Biochemist: What surface does this nanobody cover?

Structural biologist: A largely helical, acidic face of the N-terminal domain of a NACHT and P-loop NTPase protein from Sordariomycetes. The structures are predictions, and every effect on binding is computed from them, not measured.

Biochemist: The target sequence is: MAVDIEELIILPFREVVERGKEATTNAEEAQNEDPEQAKQMMKFATMITKEGERALKRLQPLWDNQVEKHGDMFKEIIADNDEIAEKRRVLEELLYDFEDFIELGTFDSSKFAEVQAATRSFALDVLDSIKRMKIETKTPTTPLPARTGTAVAEW

The starting nanobody is: QVQLQESGGGLVQAGGSLRLSCAASGRTKSIREIGWFRQAPGKEREFVTAIREFASDINYADSVKGRFTISRDNAKNTAYLQMNSLKPEDTAVYYCAGTKSRDGLTLENADYWGQGTQVTVSS

A model of the two together, with the target as the first chain:
């Protein structure tokens, strides 16, 4: 494959953080022209930056642990998951739309909210898939917990 | 606001290899796909290959499958075309192109073009 499977799952969260940082810079540059809008943009830019950072902090250790235990088999199972692939595609398109939105130089808080929600939804699906994964080995690991809607509240 | 700059073209013997580079600068995060077209003398410009940043989907023209490989280094904003087992019919000017379109890179929807680099394959 021309693309690292880990990058298919982790890179979108890094890109969310970078989009948030880009929006922060734009807000700082706009401060003199419209200080109230710049403050709102800063708030929402911080929101998506933190969402991406939280996803990375939660996912990276679990990802690394599963790769250590199961190697490329784990990566391929996650990469082949249709639900995860769909959530990734949704976030990817929102990130491209976000770049176009930034180019226009206008402020629309709904664009930030869409990215935040898609980031959270994708991250939770990856977390849930890792927890529900059944990987056959010679030395079985602790069984993954069943998926529950109430587990989302701990996010 | 994106600039594309090709490099790596030249003269090579049939059966040889070349690696082309396409360095992107400016607002590069807006590019959904980056890839290569080529134009042989007296012919229309034709698609060679393209790659997306977030997806594993790579498209190759049938005439280059198995011989050419596209890759991308997102940290350097650079796409690469590794051309192996070159044939005289691969002789062309190779153009890097990028698109903002969701429909994938085509001749019609390319938003950004490089200046082209000559590849000549002698028999």
């Amino acid at each position: 494959m021309a693309v690292d499977i880990e990058e298919l799952i982790i890179l979108p969260f890094r890109e969310v953080v970078e989009r948030g940082k880009e929006a922060t810079t734009n807000a700082e540059e706009a401060q003199n022209e419209d200080p109230e809008q710049a403050k709102q943009m800063m708030k929402f830019a911080t929101m998506i930056t933190k969402e991406g950072e939280r996803a990375l902090k939660r996912l990276q250790p679990l990802w690394d642990n599963q790769v250590e235990k199961h190697g490329d088999m784990f990566k391929e199972i996650i990469a082949d998951n249709d639900e995860i692939a769909e959530k990734r595609r949704v976030l990817e398109e929102l990130l491209y739309d976000f770049e176009d939105f930034i180019e226009l130089g206008t402020f629309d808080s709904s664009k930030f909210a869409e990215v935040q929600a898609a980031t959270r939804s994708f991250a939770l699906d990856v977390l849930d898939s890792i927890k529900r994964m059944k990987i056959e080995t010679k030395t079985p690991t602790t069984p993954l917990p069943a998926r529950t809607g109430t587990a989302v509240a701990e996010w | 606001q994106v600039q594309l700059q090709e490099s790596g073209g030249g003269l090579v013997q049939a059966g040889g290899s070349l690696r082309l580079s396409c360095a992107a600068s400016g607002r590069t995060k807006s590019i959904r796909e980056i890839g290569w077209f080529r134009q042989a003398p007296g012919k229309e410009r034709e698609f060679v290959t393209a790659i997306r940043e977030f997806a594993s989907d790579i498209n190759y023209a049938d005439s280059v499958k198995g011989r050419f490989t596209i890759s991308r280094d997102n940290a350097k904003n650079t796409a690469y075309l590794q051309m192996n087992s070159l044939k005289p019919e691969d002789t062309a000017v190779y153009y890097c192109a990028g698109t903002k379109s969701r429909d994938g890179l085509t001749l019609e929807n390319a938003d950004y073009w490089g200046q082209g680099t000559q590849v000549t394959v002698s028999s």

Numbering runs sequentially along each chain, not by an antibody scheme. The first trial changes the binder's Ser101→Asn, in CDR3, where serine has no steady target contact. Suppose I say this impairs recognition. True?

Structural biologist: Not true; predicted recognition stays steady. Asparagine finds no lasting partner either, and the baseline, our best design so far, stays.

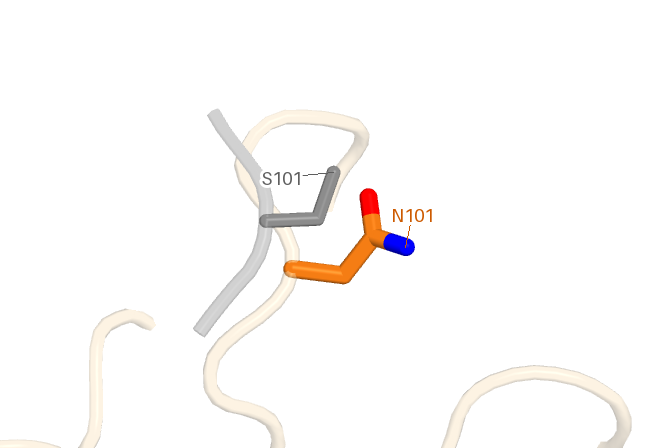
Ser101→Asn, with no target residue close enough to draw; close-ups show old side chains gray, new ones orange and target residues blue. Here and below, any dashes link polar atoms that lie close in one sampled model; only those that persist from model to model count as bonds in the text.

Biochemist: Next come Glu53→Tyr in CDR2, Ser101→Asn and Asp111→Ala. Glu53 sits near the target's Glu15; the others make no steady contact. Is association less stable?

Structural biologist: No, it is predicted to be more stable, and all three enter the baseline. Tyr53 hydrogen-bonds to Glu15 and rests against it and the target's Tyr96, while the binder's Arg27 gains a salt bridge to Glu22. Relieving repulsion plausibly helps, though the tyrosine's effect isn't isolated.

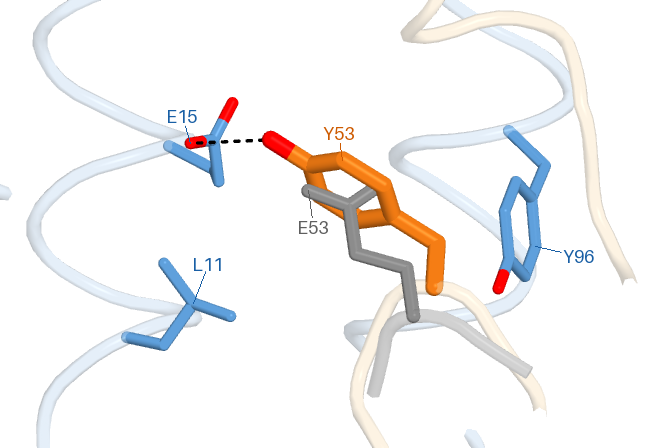
Glu53→Tyr with the target's Leu11, Glu15 and Tyr96.

Biochemist: Now Ser30→Gln, Phe54→Trp and Ser56→Arg. Both serines only graze the target, while Phe54 nestles among its Leu11, Pro12, Glu15, Glu92, Leu95 and Tyr96. Improvement or regression?

Structural biologist: A predicted regression. Gln30 hydrogen-bonds to the target's Glu103, and Arg56 pairs with Glu76 and Asp80. But Trp54 loses Leu11 and Tyr96, and the binder's Tyr53 also leaves Tyr96. The larger ring may fit poorly, although blame could be shared.

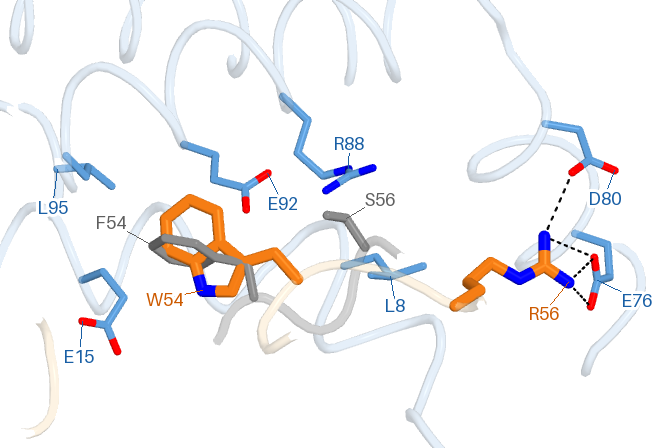
Phe54→Trp and Ser56→Arg with target residues including Leu8, Glu76, Asp80 and Leu95.

Biochemist: Arg27, in CDR1, forms salt bridges with the target's Glu22, Glu99 and Glu103. Would Arg27→Asn impair recognition?

Structural biologist: Yes, predicted recognition suffers. Asparagine still touches Glu99 and hydrogen-bonds to Glu103, but this acidic cluster probably favors a long, positive side chain.

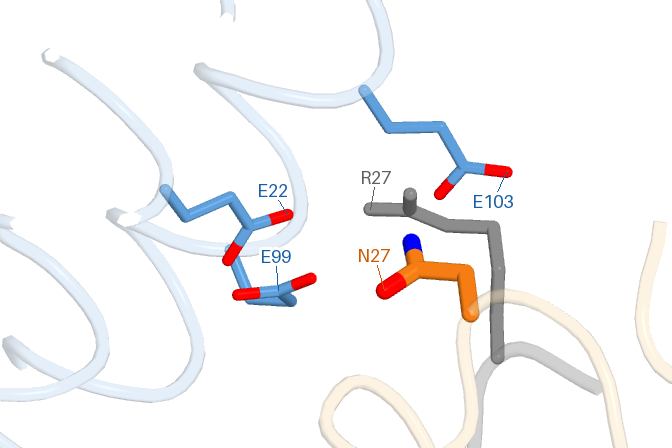
Arg27→Asn with the target's Glu22, Glu99 and Glu103.

Biochemist: Does Arg102→Leu destabilize the association? That CDR3 arginine pairs with the target's Glu93 and Asp97.

Structural biologist: Yes, greatly, in the prediction, which no longer places the binder reliably. Leucine presumably fails because it cannot complement those carboxylates.

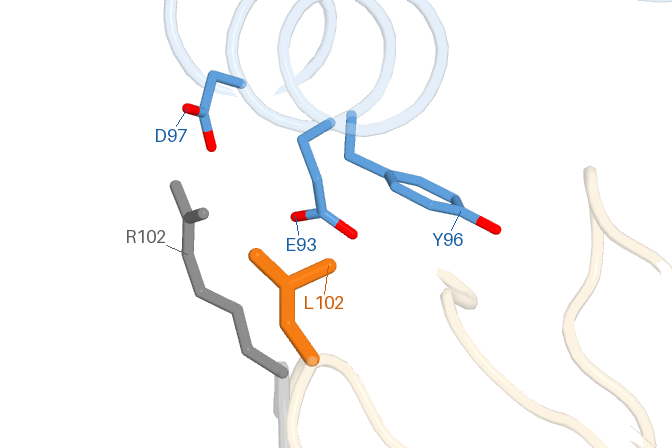
Arg102→Leu, overlaid on the baseline pose, with the target's Glu93, Tyr96 and Asp97.

Biochemist: Take Ile31→Pro with Tyr53→Gly. Ile31 brushes the target's Tyr96, and Tyr53 engages Glu15 and Tyr96. A step forward or back?

Structural biologist: A long step back in predicted binding, with no convincing arrangement of the complex. Glycine removes the ring and proline may distort CDR1; either could be responsible.

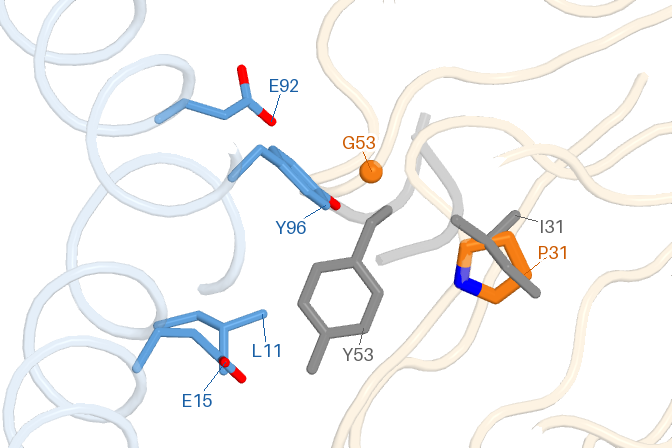
Tyr53→Gly and Ile31→Pro with the target's Leu11, Glu15, Glu92 and Tyr96.

Biochemist: Ser56 lightly contacts the target's Leu8, Arg88 and Glu92. I claim Ser56→Val impairs recognition. True?

Structural biologist: Not true; predicted recognition is about level. Valine leans on Leu8, apparently to little benefit, so serine stays.

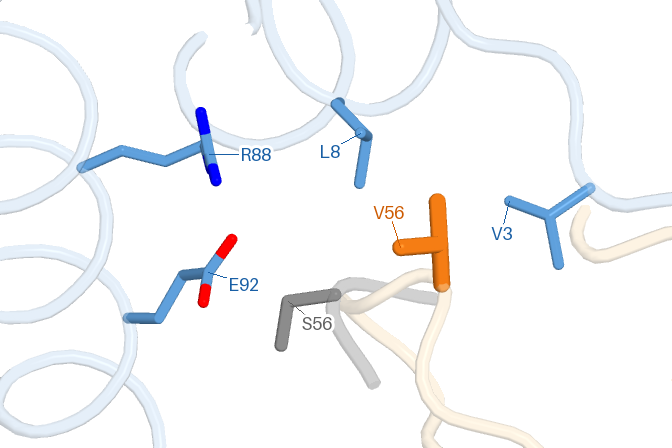
Ser56→Val with the target's Val3, Leu8, Arg88 and Glu92.

Biochemist: Consider Arg32→Glu, Tyr53→Trp and Phe54→Gln. Arg32 pairs with the target's Glu93 and Asp97 and lies against Tyr96, while the aromatics cover the patch around Glu15. Is the complex less stable?

Structural biologist: Yes, the predicted loss is large, and the binder's placement becomes uncertain. Glu32 would face like charges and Gln54 would give up aromatic packing, but their effects can't be separated from that of Trp53.

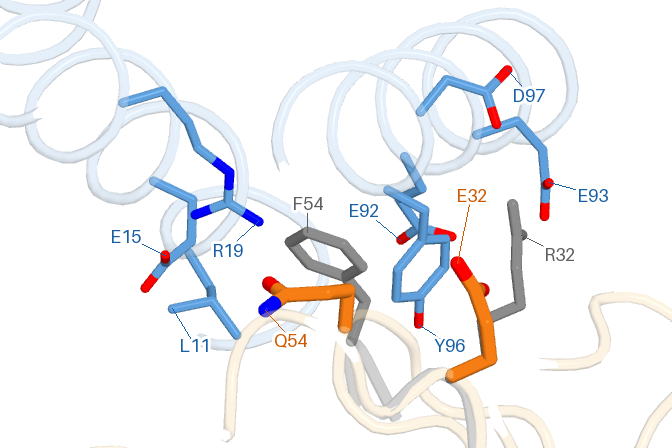
Phe54→Gln and Arg32→Glu, overlaid on the baseline pose, with target residues including Leu11, Glu93, Tyr96 and Asp97.

Biochemist: What about Arg27→Tyr, Lys29→Asp and Ile58→Met? Arg27 holds its glutamate cluster, Lys29 pairs with the target's Glu15 near Arg19, and Ile58 touches Val3. Improvement or regression?

Structural biologist: A severe predicted regression, with no dependable binding geometry. Removing positive charges and adding a negative one probably suits this acidic face badly, though no single change is shown to be the cause.

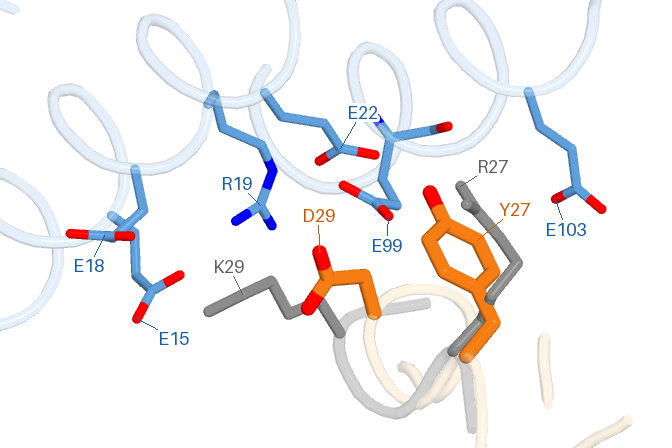
Lys29→Asp and Arg27→Tyr, overlaid on the baseline pose, with target residues including Glu15, Arg19, Glu22, Glu99 and Glu103.

Biochemist: Arg52, in CDR2, forms a salt bridge with the target's Glu93. Arg52→Asn would impair recognition: true?

Structural biologist: Not true; predicted recognition improves, and Asn52 joins the baseline. It only skims the target's Glu92 and Tyr96, and the binder's Lys29 loses its bridge to Glu15, so the contacts don't explain the gain. Perhaps Arg52 was redundant, since the binder's Arg32 and Arg102 also served Glu93.

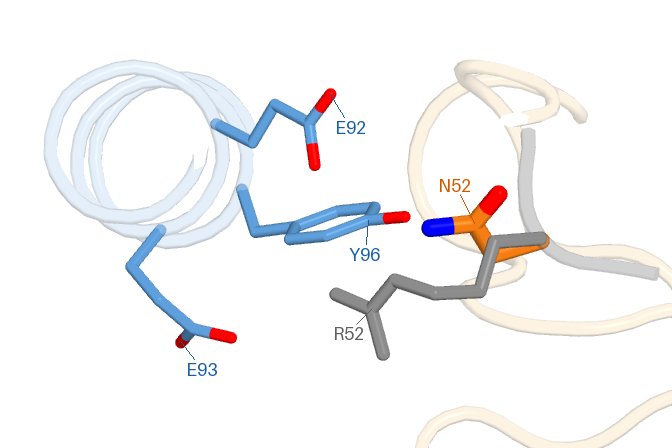
Arg52→Asn with the target's Glu92, Glu93 and Tyr96.

Biochemist: Then Ala55→Gly with Thr106→Ser. Ala55 rests on the target's Val3; Thr106 has no steady contact. Do they weaken the association?

Structural biologist: No, the modelled association is more stable, and both are kept. Gly55 just grazes Val3 and Leu8, and Ser106 has no lasting partner. Loop flexibility might matter, but the contacts give no reason to credit either.

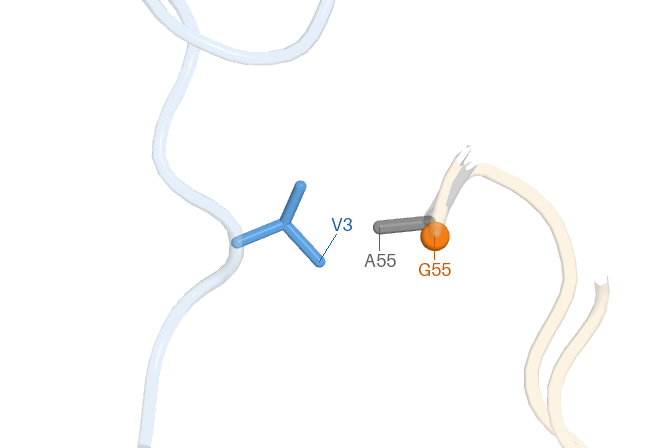
Ala55→Gly with the target's Val3.

Biochemist: Gly104, in CDR3, also lacks a steady target contact. Is Gly104→Thr better or worse than the baseline?

Structural biologist: Better, by prediction, and it is carried forward. Threonine makes no steady contact itself, but the binder's Asn52 now hydrogen-bonds to the target's Tyr96, and Asn101 lies against Tyr96 and hydrogen-bonds to Asp100. Meanwhile the binder's Arg27 loses its bridges to Glu22 and Glu99, and Arg32 its backbone hydrogen bond to Tyr96. Threonine may act indirectly, by shaping the loop.

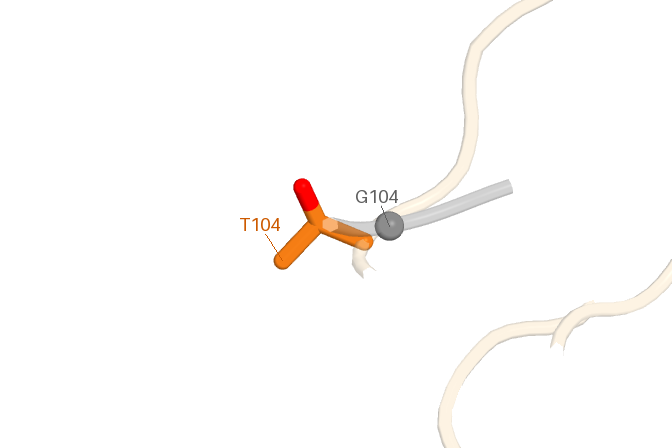
Gly104→Thr, with no target residue close enough to draw.

Biochemist: Arg32 still pairs with the target's Glu93 and lies against Tyr96. Is it true that Arg32→Leu impairs recognition?

Structural biologist: True, and heavily so in the prediction, which yields no trustworthy pose. Leucine offers packing but no charge. The earlier variant with Glu32 also did badly, consistent with a need for positive charge here.

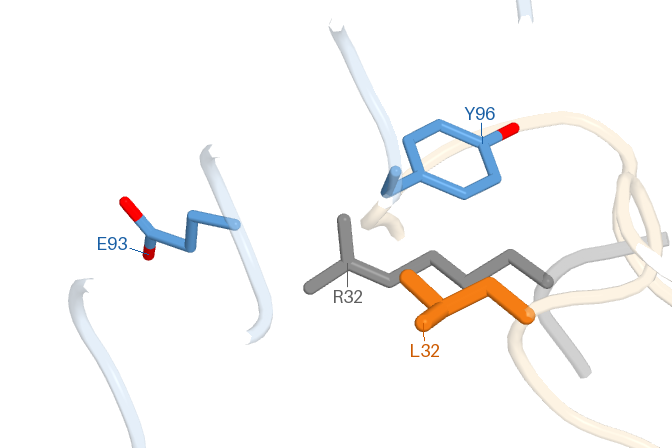
Arg32→Leu with the target's Glu93 and Tyr96.

Biochemist: Does Phe54→Tyr make the association less stable? That ring still sits among the target's Leu11, Pro12, Glu15, Glu92, Leu95 and Tyr96.

Structural biologist: Yes, far less stable as modelled. Tyrosine keeps the same neighbors, but the binder's Ser30 loses a hydrogen bond to Glu103, Asn52 loses its bond to Tyr96, and Asn101 stops packing there. The hydroxyl may be hard to accommodate, shifting the binder. With the tryptophan and glutamine variants, this suggests a site selective for phenylalanine's size and nonpolar character.

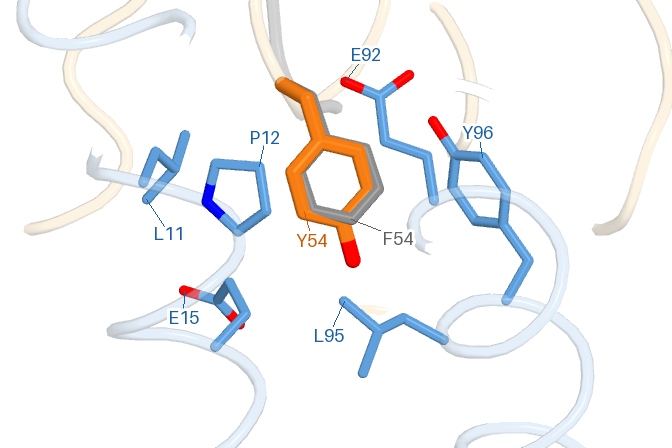
Phe54→Tyr with the target's Leu11, Pro12, Glu15, Glu92, Leu95 and Tyr96.

Biochemist: Ile58 now has only glancing contact with the target's Val3. Is Ile58→Val an improvement or a regression?

Structural biologist: Neither; predicted binding is on par. Valine makes the same light contact, probably too peripheral to matter, and isoleucine stays.

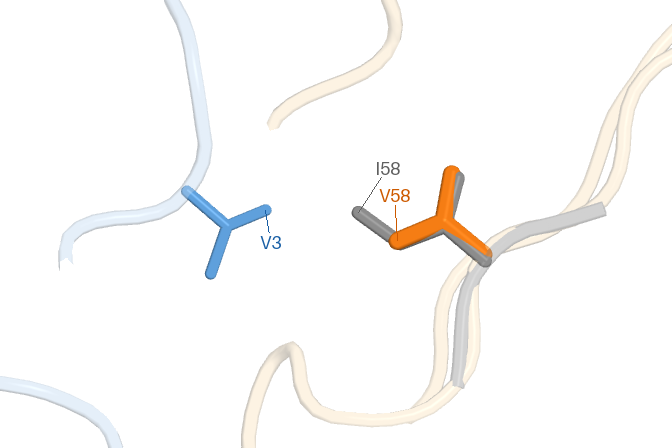
Ile58→Val with the target's Val3.

Biochemist: Which design is best overall?

Structural biologist: The one carrying Arg52→Asn, Glu53→Tyr, Ala55→Gly, Ser101→Asn, Gly104→Thr, Thr106→Ser and Asp111→Ala. It is predicted to bind far better than the start, with a confidently modelled interface.

Its sequence is: QVQLQESGGGLVQAGGSLRLSCAASGRTKSIREIGWFRQAPGKEREFVTAINYFGSDINYADSVKGRFTISRDNAKNTAYLQMNSLKPEDTAVYYCAGTKNRDTLSLENAAYWGQGTQVTVSS

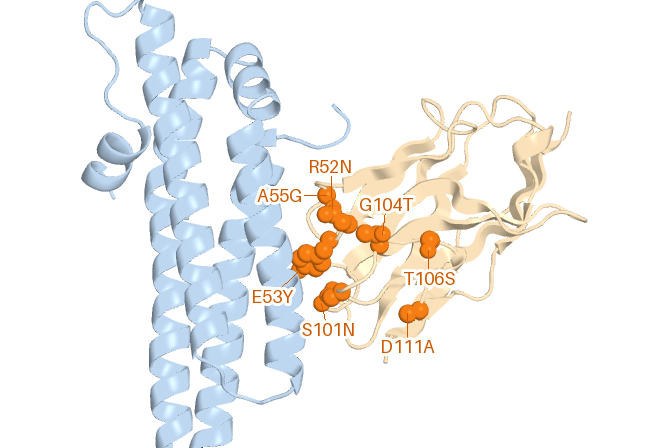
The final complex, with the target pale blue, the binder pale orange and side chains differing from the start as orange spheres.

Biochemist: So what does this target want from a binder?

Structural biologist: The predictions favor an aromatic center with well-placed positive charges. On the binder, that means Phe54 against the target's Leu11, Pro12 and Leu95, with Tyr53 spanning Glu15 and Tyr96. Arg27 should face Glu103, and Arg32 should face Glu93. Arg102 is worth keeping too, although its salt bridges aren't evident in the final model. Small polar side chains complete the interface: Asn52 to the target's Tyr96, Asn101 to Asp100, Ser30 to Glu103 and Ser56 to Glu92.

The predictions argue against enlarging Phe54 or making it polar, neutralizing those arginines, and adding acidic residues opposite this face. Yet an extra salt bridge is no guarantee, since position 52 does better with asparagine than arginine.